The target is a protein of the phosphotransferase enzyme family from Bacillota, and the sequence shown may be only one of its domains. The binder is a 65-residue minibinder. Every structure and every outcome below comes from a structure prediction model, and no assay has measured any of them, so whether any of these designs really binds is unknown.

Target sequence: MNEIKLGKKISEGKTVDVYESGDLAVKVFKPDAPKTVVFYEAFMDSKVEETGLNVPKIKEVELIDGKWAIATELIKGKTLAQIMQEEPENCDGYLDDMVELQLSIHAKKVTGISKLKDKLREEIESLDVIDHIKRYDLLTRLDSTPKHVKLCHGNFGPENIVVTDDNKVYIVDWIGASAGNASADVAKTYLKLALTSTETAEKYLNLFCKKTNTAKTYVQEWLPIMAASTLAKGVTSKEEKDLLFTWLDVVDYS

Starting binder: MSEEQFEKAMEIIYQEFKKSKDSYERDLAKNLPKEPPKIQEYFYRLIIKDYKANGDKEFFKAVSS

The starting design lays its second and third helices across the target. From helix 2, binder Tyr24 packs on target Thr36, Val37, Tyr40 and Ile175, while binder Leu28 and Leu32 reach target Phe43. Around them sit polar contacts: binder Arg26 pairs with target Glu122, and binder Glu35, in the loop after the helix, pairs with target Lys47. From helix 3, binder Phe43, Leu46 and Ile47 all pack on target Phe39, and Leu46 also meets target Val61 and Trp68. At this helix's far end, binder Lys49 and Asp50 combine charge pairing with contact to Trp68.

Each step below alters the parent, meaning the best design so far. Try to answer each question before reading on.

## Step 1: Asp27His

Binder Asp27, on helix 2, hydrogen-bonds to target Tyr40 and Ser114 and packs on Tyr40. The replacement puts a histidine there. Where does the Asp27His variant stand relative to the parent in binding the target?

Prediction: far behind the parent, which stays unchanged. The model cannot place His27 with confidence, so its new contacts cannot be read. A likely reason is that the bulkier ring, without aspartate's full negative charge, is a poor substitute in these hydrogen bonds.

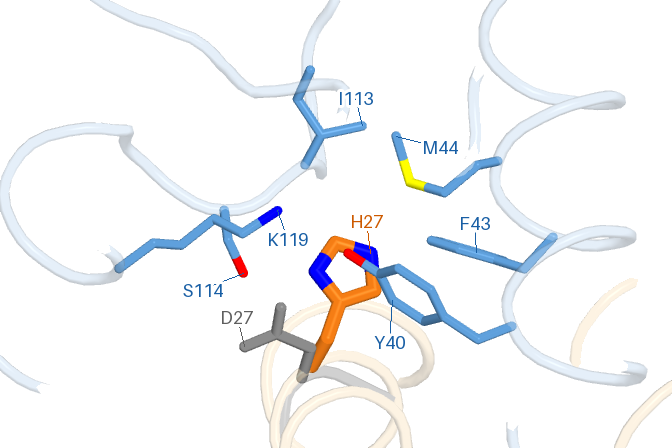
Asp27His laid onto the parent's pose, with the old side chain gray, the new one orange, and target residues including Tyr40, Ser114 and Lys119 blue. The close-ups each come from a single predicted structure, whose polar contacts are dashed; the text follows the consensus of the predictions, so the two can differ.

## Step 2: Tyr24Phe

Binder Tyr24, on helix 2, packs on target Thr36, Val37, Tyr40 and Ile175. Phenylalanine keeps the ring and drops only the hydroxyl. Does the Tyr24Phe variant outperform the parent at binding?

Prediction: no, it underperforms by a wide margin, and the parent stays. The binder shifts in its modelled pose. Phe24 now packs on target Thr36, Phe39 and Tyr40, while binder Asp22 loses its hydrogen bond to Thr36 and Arg26 its salt bridge with Glu122. Losing those polar contacts probably costs more than the new packing returns.

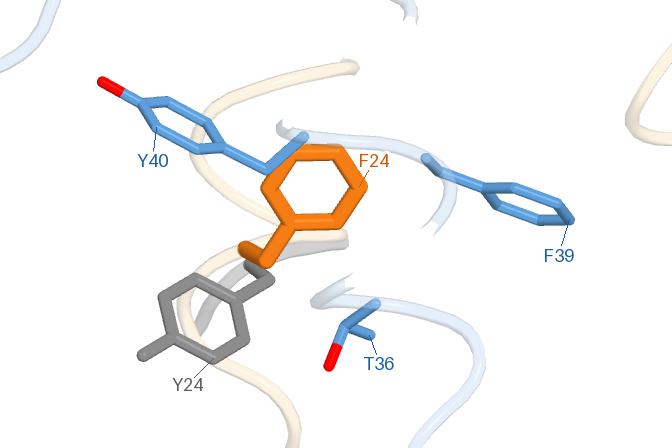
Tyr24Phe, with the old binder laid onto the new pose, beside target Thr36, Phe39 and Tyr40.

## Step 3: Lys34Phe and Asp50Tyr

Two replacements arrive together. Binder Lys34, at the end of helix 2, only grazes target Gly112. Binder Asp50, on helix 3, pairs with target Lys35, hydrogen-bonds to Trp68 and packs on both. Is this double variant predicted to be the better binder?

Prediction: no, it is predicted much worse, and the parent stays. Neither new side chain is placed confidently. The neutral tyrosine cannot keep a charge pair with Lys35, which may contribute, but the two changes cannot be separated.

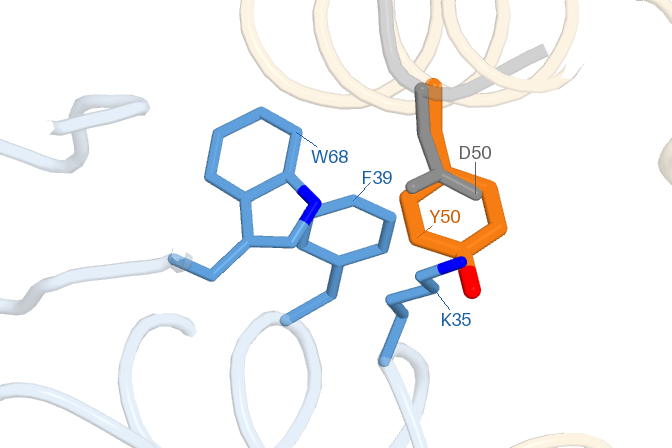
Asp50Tyr laid onto the parent's pose, with target Lys35, Phe39 and Trp68.

## Step 4: Lys49Leu

Binder Lys49, on helix 3, forms a salt bridge with target Glu62 and packs on Leu63 and Trp68. Leucine is greasy and uncharged. Is the Lys49Leu variant going to bind the target worse?

Prediction: yes, much worse, so the parent stays. Leu49 has no reliable placement in the model. Leucine might suit Leu63 and Trp68, but it cannot pair with the acidic Glu62, and that lost charge is a plausible cause.

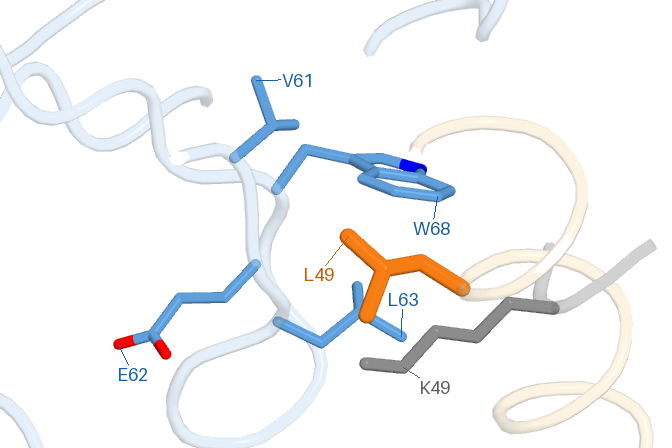
Lys49Leu near target Val61, Glu62, Leu63 and Trp68.

## Step 5: Glu35Met, Ile47Ala and Asp50Tyr

Three replacements are made at once. Binder Glu35 pairs with target Lys47 and packs on Phe43, though it lies near the like-charged Glu50. Binder Ile47 packs on target Phe39. Binder Asp50 has the Lys35 and Trp68 contacts described in step 3. What is the net effect on binding when the parent takes all three?

Prediction: a large net loss, and the parent stays. None of the three new side chains is placed with confidence. The set removes two acidic partners for target lysines and trims the packing on Phe39, any of which could matter; no single change can be blamed.

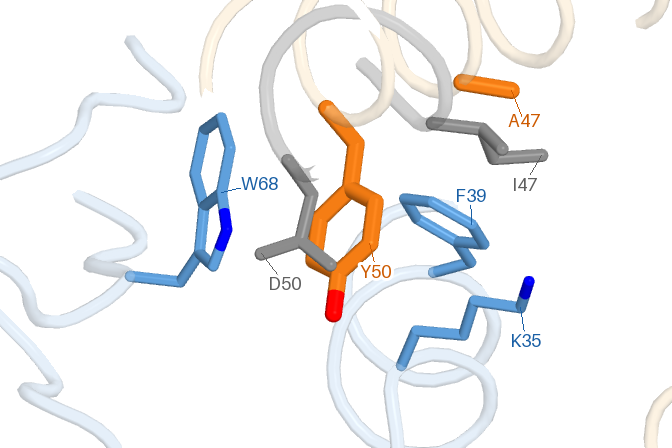
Ile47Ala and Asp50Tyr, with target Lys35, Phe39 and Trp68.

## Step 6: Ala53Glu

Binder Ala53, near the end of helix 3, is small and makes only slight contact with target Leu63. Explain how Ala53Glu changes binding to the target.

Prediction: it boosts binding strongly, and the variant becomes the parent. Glu53 now packs on Leu63, as its longer side chain allows. Yet binder Lys49 loses its salt bridge with Glu62, and binder Phe43 its packing on target Phe39. The contacts alone do not explain so large a predicted gain.

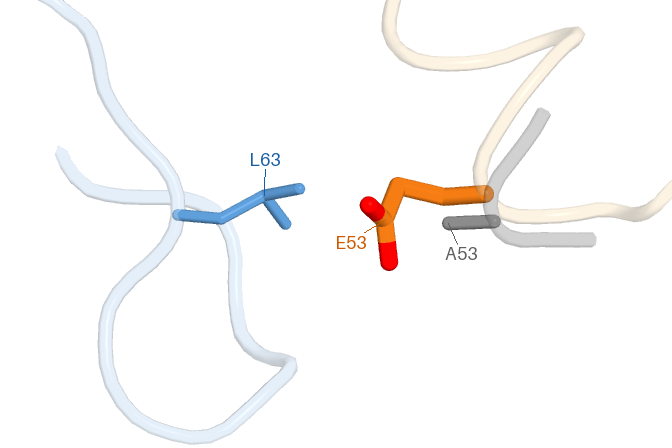
Ala53Glu beside target Leu63.

## Step 7: Phe43Tyr

Binder Phe43, on helix 3, now packs on target Ala42 and on the target's own Phe43. Tyrosine adds one hydroxyl. Where does the Phe43Tyr variant stand relative to the parent?

Prediction: far behind it, so the parent stays. Tyr43 packs on target Phe39 and Phe43 and even gains a hydrogen bond to the backbone of target Phe43. That looks favorable on paper, so the contacts do not account for the loss; perhaps a larger, more polar side chain is a burden in this greasy spot.

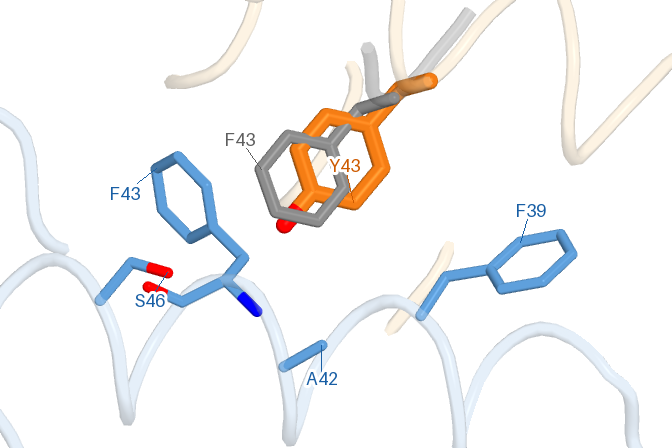
Phe43Tyr among target Phe39, Ala42, Phe43 and Ser46.

## Step 8: Glu35Asn and Asp50Asn

Two acids become their neutral near-twins. Binder Glu35 packs on target Phe43 and Lys47 and pairs with Lys47, with Glu50 close by. Binder Asp50 packs on target Lys35, Phe39 and Trp68 and hydrogen-bonds to Trp68. Does the double variant outperform the parent?

Prediction: yes, it outperforms, and it becomes the parent. Asn35 trades the salt bridge for hydrogen bonds to Lys47 and the backbone of Gly112, while Asn50 keeps every contact Asp50 had. Asparagine can hydrogen-bond without a charge, which may ease the repulsion from Glu50, but the gain belongs to the pair.

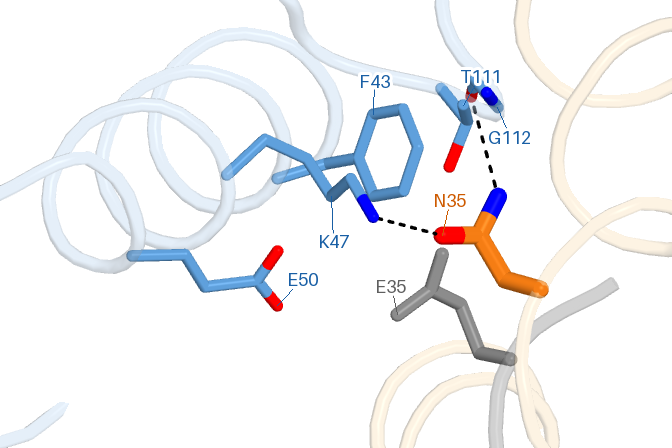
Glu35Asn near target Phe43, Lys47, Glu50, Thr111 and Gly112.

## Step 9: Leu28Lys and Phe43Trp

Binder Leu28, on helix 2, packs on target Tyr40 and Phe43. Binder Phe43 packs on target Ala42 and Phe43. One replacement brings a charge, the other a bigger ring. Is this variant predicted to be the better binder?

Prediction: no, it is predicted much worse, and the parent stays. Neither new side chain has a dependable placement. A charged lysine suits an aromatic, greasy contact poorly, and tryptophan may be too large, though the step does not say which matters more.

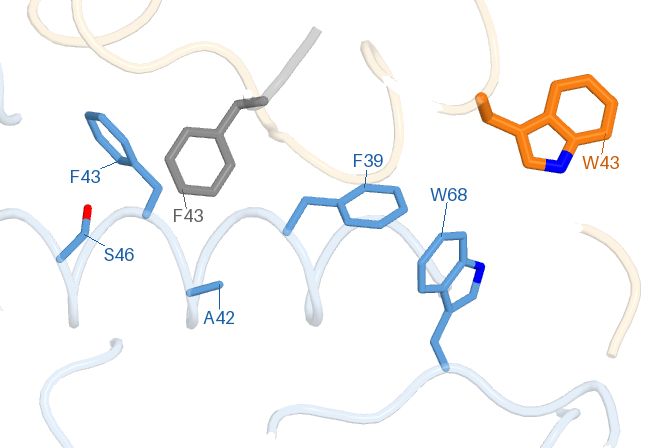
Phe43Trp laid onto the parent's pose, with target Phe39, Ala42, Phe43, Ser46 and Trp68.

## Step 10: Glu25Asp, Asn31Leu and Asn35Glu

Three replacements come together. Binder Glu25 packs on target Thr36. Binder Asn31 packs on target Phe43, Gly112 and Ile113 and hydrogen-bonds to Ser114. Binder Asn35 has the contacts gained in step 8, and this change restores its original glutamate. Is the triple variant going to bind the target worse?

Prediction: no, better, and it becomes the parent. Asp25 hydrogen-bonds to Thr36, Leu31 packs on Phe43 and Ile113, and Glu35 regains its salt bridge with Lys47. In exchange, binder Asp27 loses its hydrogen bonds to Tyr40 and Ser114. Leucine matches its greasy neighbors and glutamate the lysine, but credit stays with the set.

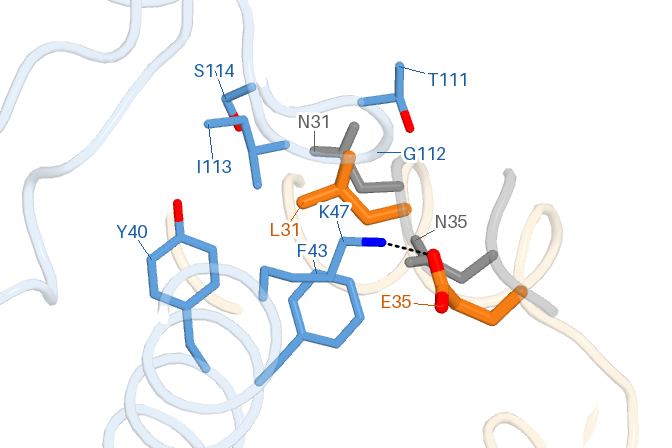
Asn31Leu and Asn35Glu, with target residues including Phe43, Lys47, Ile113 and Ser114.

## Step 11: Phe43Asp

Binder Phe43 still packs on target Ala42 and Phe43. Aspartate is small and negatively charged. What is the net effect on binding when the parent takes Phe43Asp?

Prediction: a large net loss, and the parent stays. The model finds no trustworthy position for Asp43. Most likely, a charged side chain cannot replace an aromatic ring against greasy neighbors.

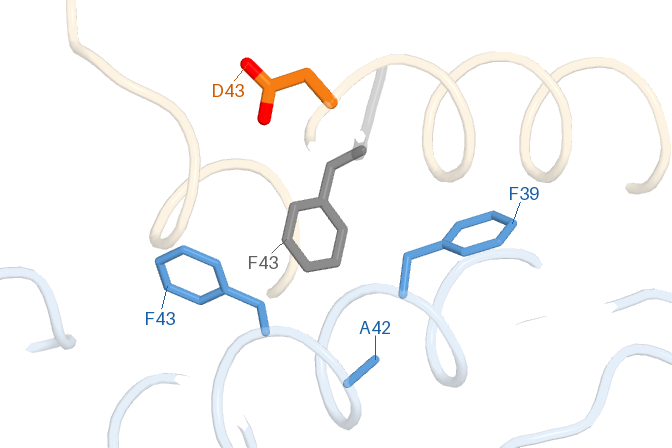
Phe43Asp laid onto the parent's pose, with target Phe39, Ala42 and Phe43.

## Step 12: Asp27Val

In this parent, binder Asp27 packs on target Tyr40 and lies near Glu122, which carries the same charge. Valine removes the charge. Explain how Asp27Val changes binding.

Prediction: it erodes binding badly, and the parent stays. Val27 is not confidently placed. Relief from Glu122 might have been expected to help, so the listed contacts do not explain this result.

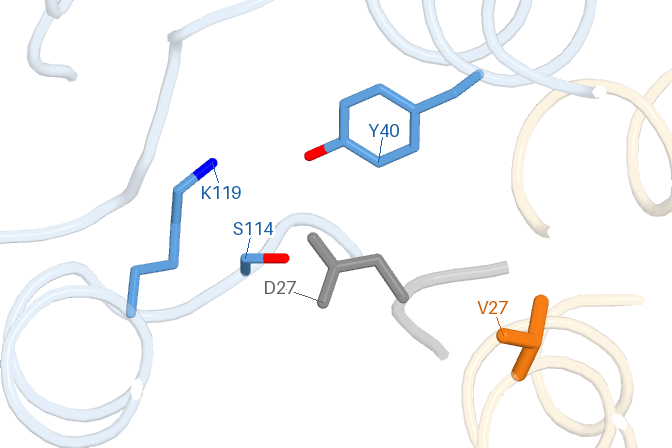
Asp27Val laid onto the parent's pose, with target Tyr40, Ser114 and Lys119.

## Step 13: Leu28Tyr and Lys30Tyr

Binder Leu28 packs on target Phe39 and Tyr40. Binder Lys30, also on helix 2, forms a salt bridge with target Glu122. Both become tyrosine. Where does the double variant stand relative to the parent?

Prediction: far behind, and the parent stays. Tyr28 packs on Phe39, Tyr40 and Phe43, but Tyr30 holds no lasting contact with the target. The lost charge pair with Glu122 is a reasonable suspect, though the two changes are not separated.

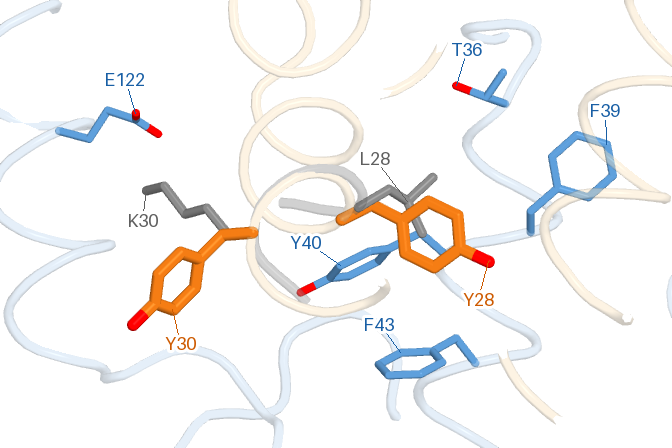
Leu28Tyr and Lys30Tyr near target Thr36, Phe39, Tyr40, Phe43 and Glu122.

## Step 14: Phe17Val

Binder Phe17, on helix 1, packs on target Thr36 at the edge of the interface. Valine is smaller and has no ring. Does the Phe17Val variant outperform the parent?

Prediction: no, it underperforms, clearly though not drastically, and the parent stays. Val17 still touches Thr36, and binder Glu16 gains a salt bridge with Lys35. However, binder Tyr24 loses Pro34 and Leu32 loses target Phe43. The smaller side chain probably supports this edge less well.

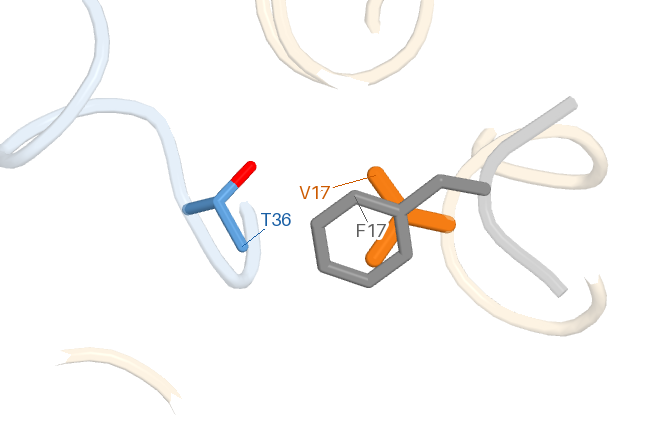
Phe17Val beside target Thr36.

## Step 15: Asp27Tyr and Phe43Tyr

Binder Asp27 packs on target Tyr40 near Glu122, and binder Phe43 packs on target Ala42 and Phe43. Both become tyrosine. Is this variant predicted to be the better binder?

Prediction: no, it is predicted much worse, and the parent stays. Neither tyrosine is placed confidently. Phe43Tyr alone also falls far behind in step 7, so it may well contribute here, but the share due to Asp27Tyr is unknown.

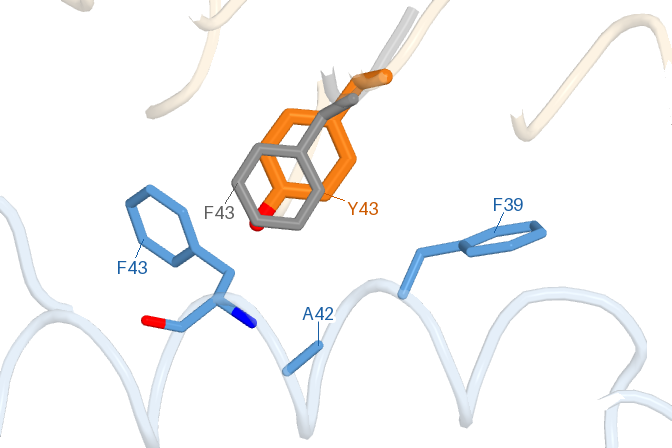
Phe43Tyr laid onto the parent's pose, with target Phe39, Ala42 and Phe43.

## What this target wants from a binder

The best design is the parent from step 10, predicted to bind far better than the start. It differs from the start by Glu25Asp, Asn31Leu, Asp50Asn and Ala53Glu.

Final binder: MSEEQFEKAMEIIYQEFKKSKDSYDRDLAKLLPKEPPKIQEYFYRLIIKNYKENGDKEFFKAVSS

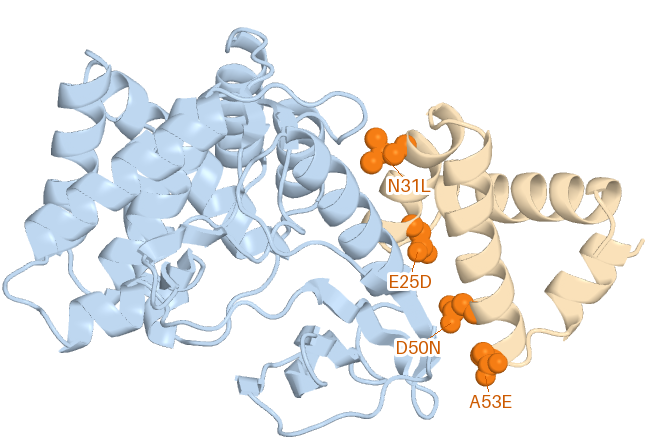
The whole final complex, with the target pale blue, the binder pale orange and the side chains that differ from the start as orange spheres.

The predictions favor a greasy center ringed by matched polar contacts. At binder position 43, facing target Ala42 and Phe43, keep phenylalanine: tyrosine and aspartate each fail alone, and tryptophan fails in company. Leucines at 28, 31 and 32 and Tyr24 cover the target's aromatic patch. Even the small change from Tyr24 to phenylalanine is costly, and a valine at 17 is weaker than phenylalanine.

Around that center, match charge to charge. Acidic Glu35 suits target Lys47, although asparagine also appears in an improved design. Arg26 and Lys30 face target Glu122. Keep Lys49 near Trp68, since leucine there fares badly even though the salt bridge to Glu62 proves dispensable. Keep Asp27 as well: histidine and valine each fail alone, for reasons the contacts only partly show.

On helix 3, Leu46 and Ile47 pack on target Phe39. Asn50 serves Trp68 well, whereas tyrosine there appears only in losing combinations. Glu53, reaching Leu63, is the clearest single gain. Above all, avoid putting charge into the greasy center or removing it from the rim, and treat lessons from combined replacements as provisional.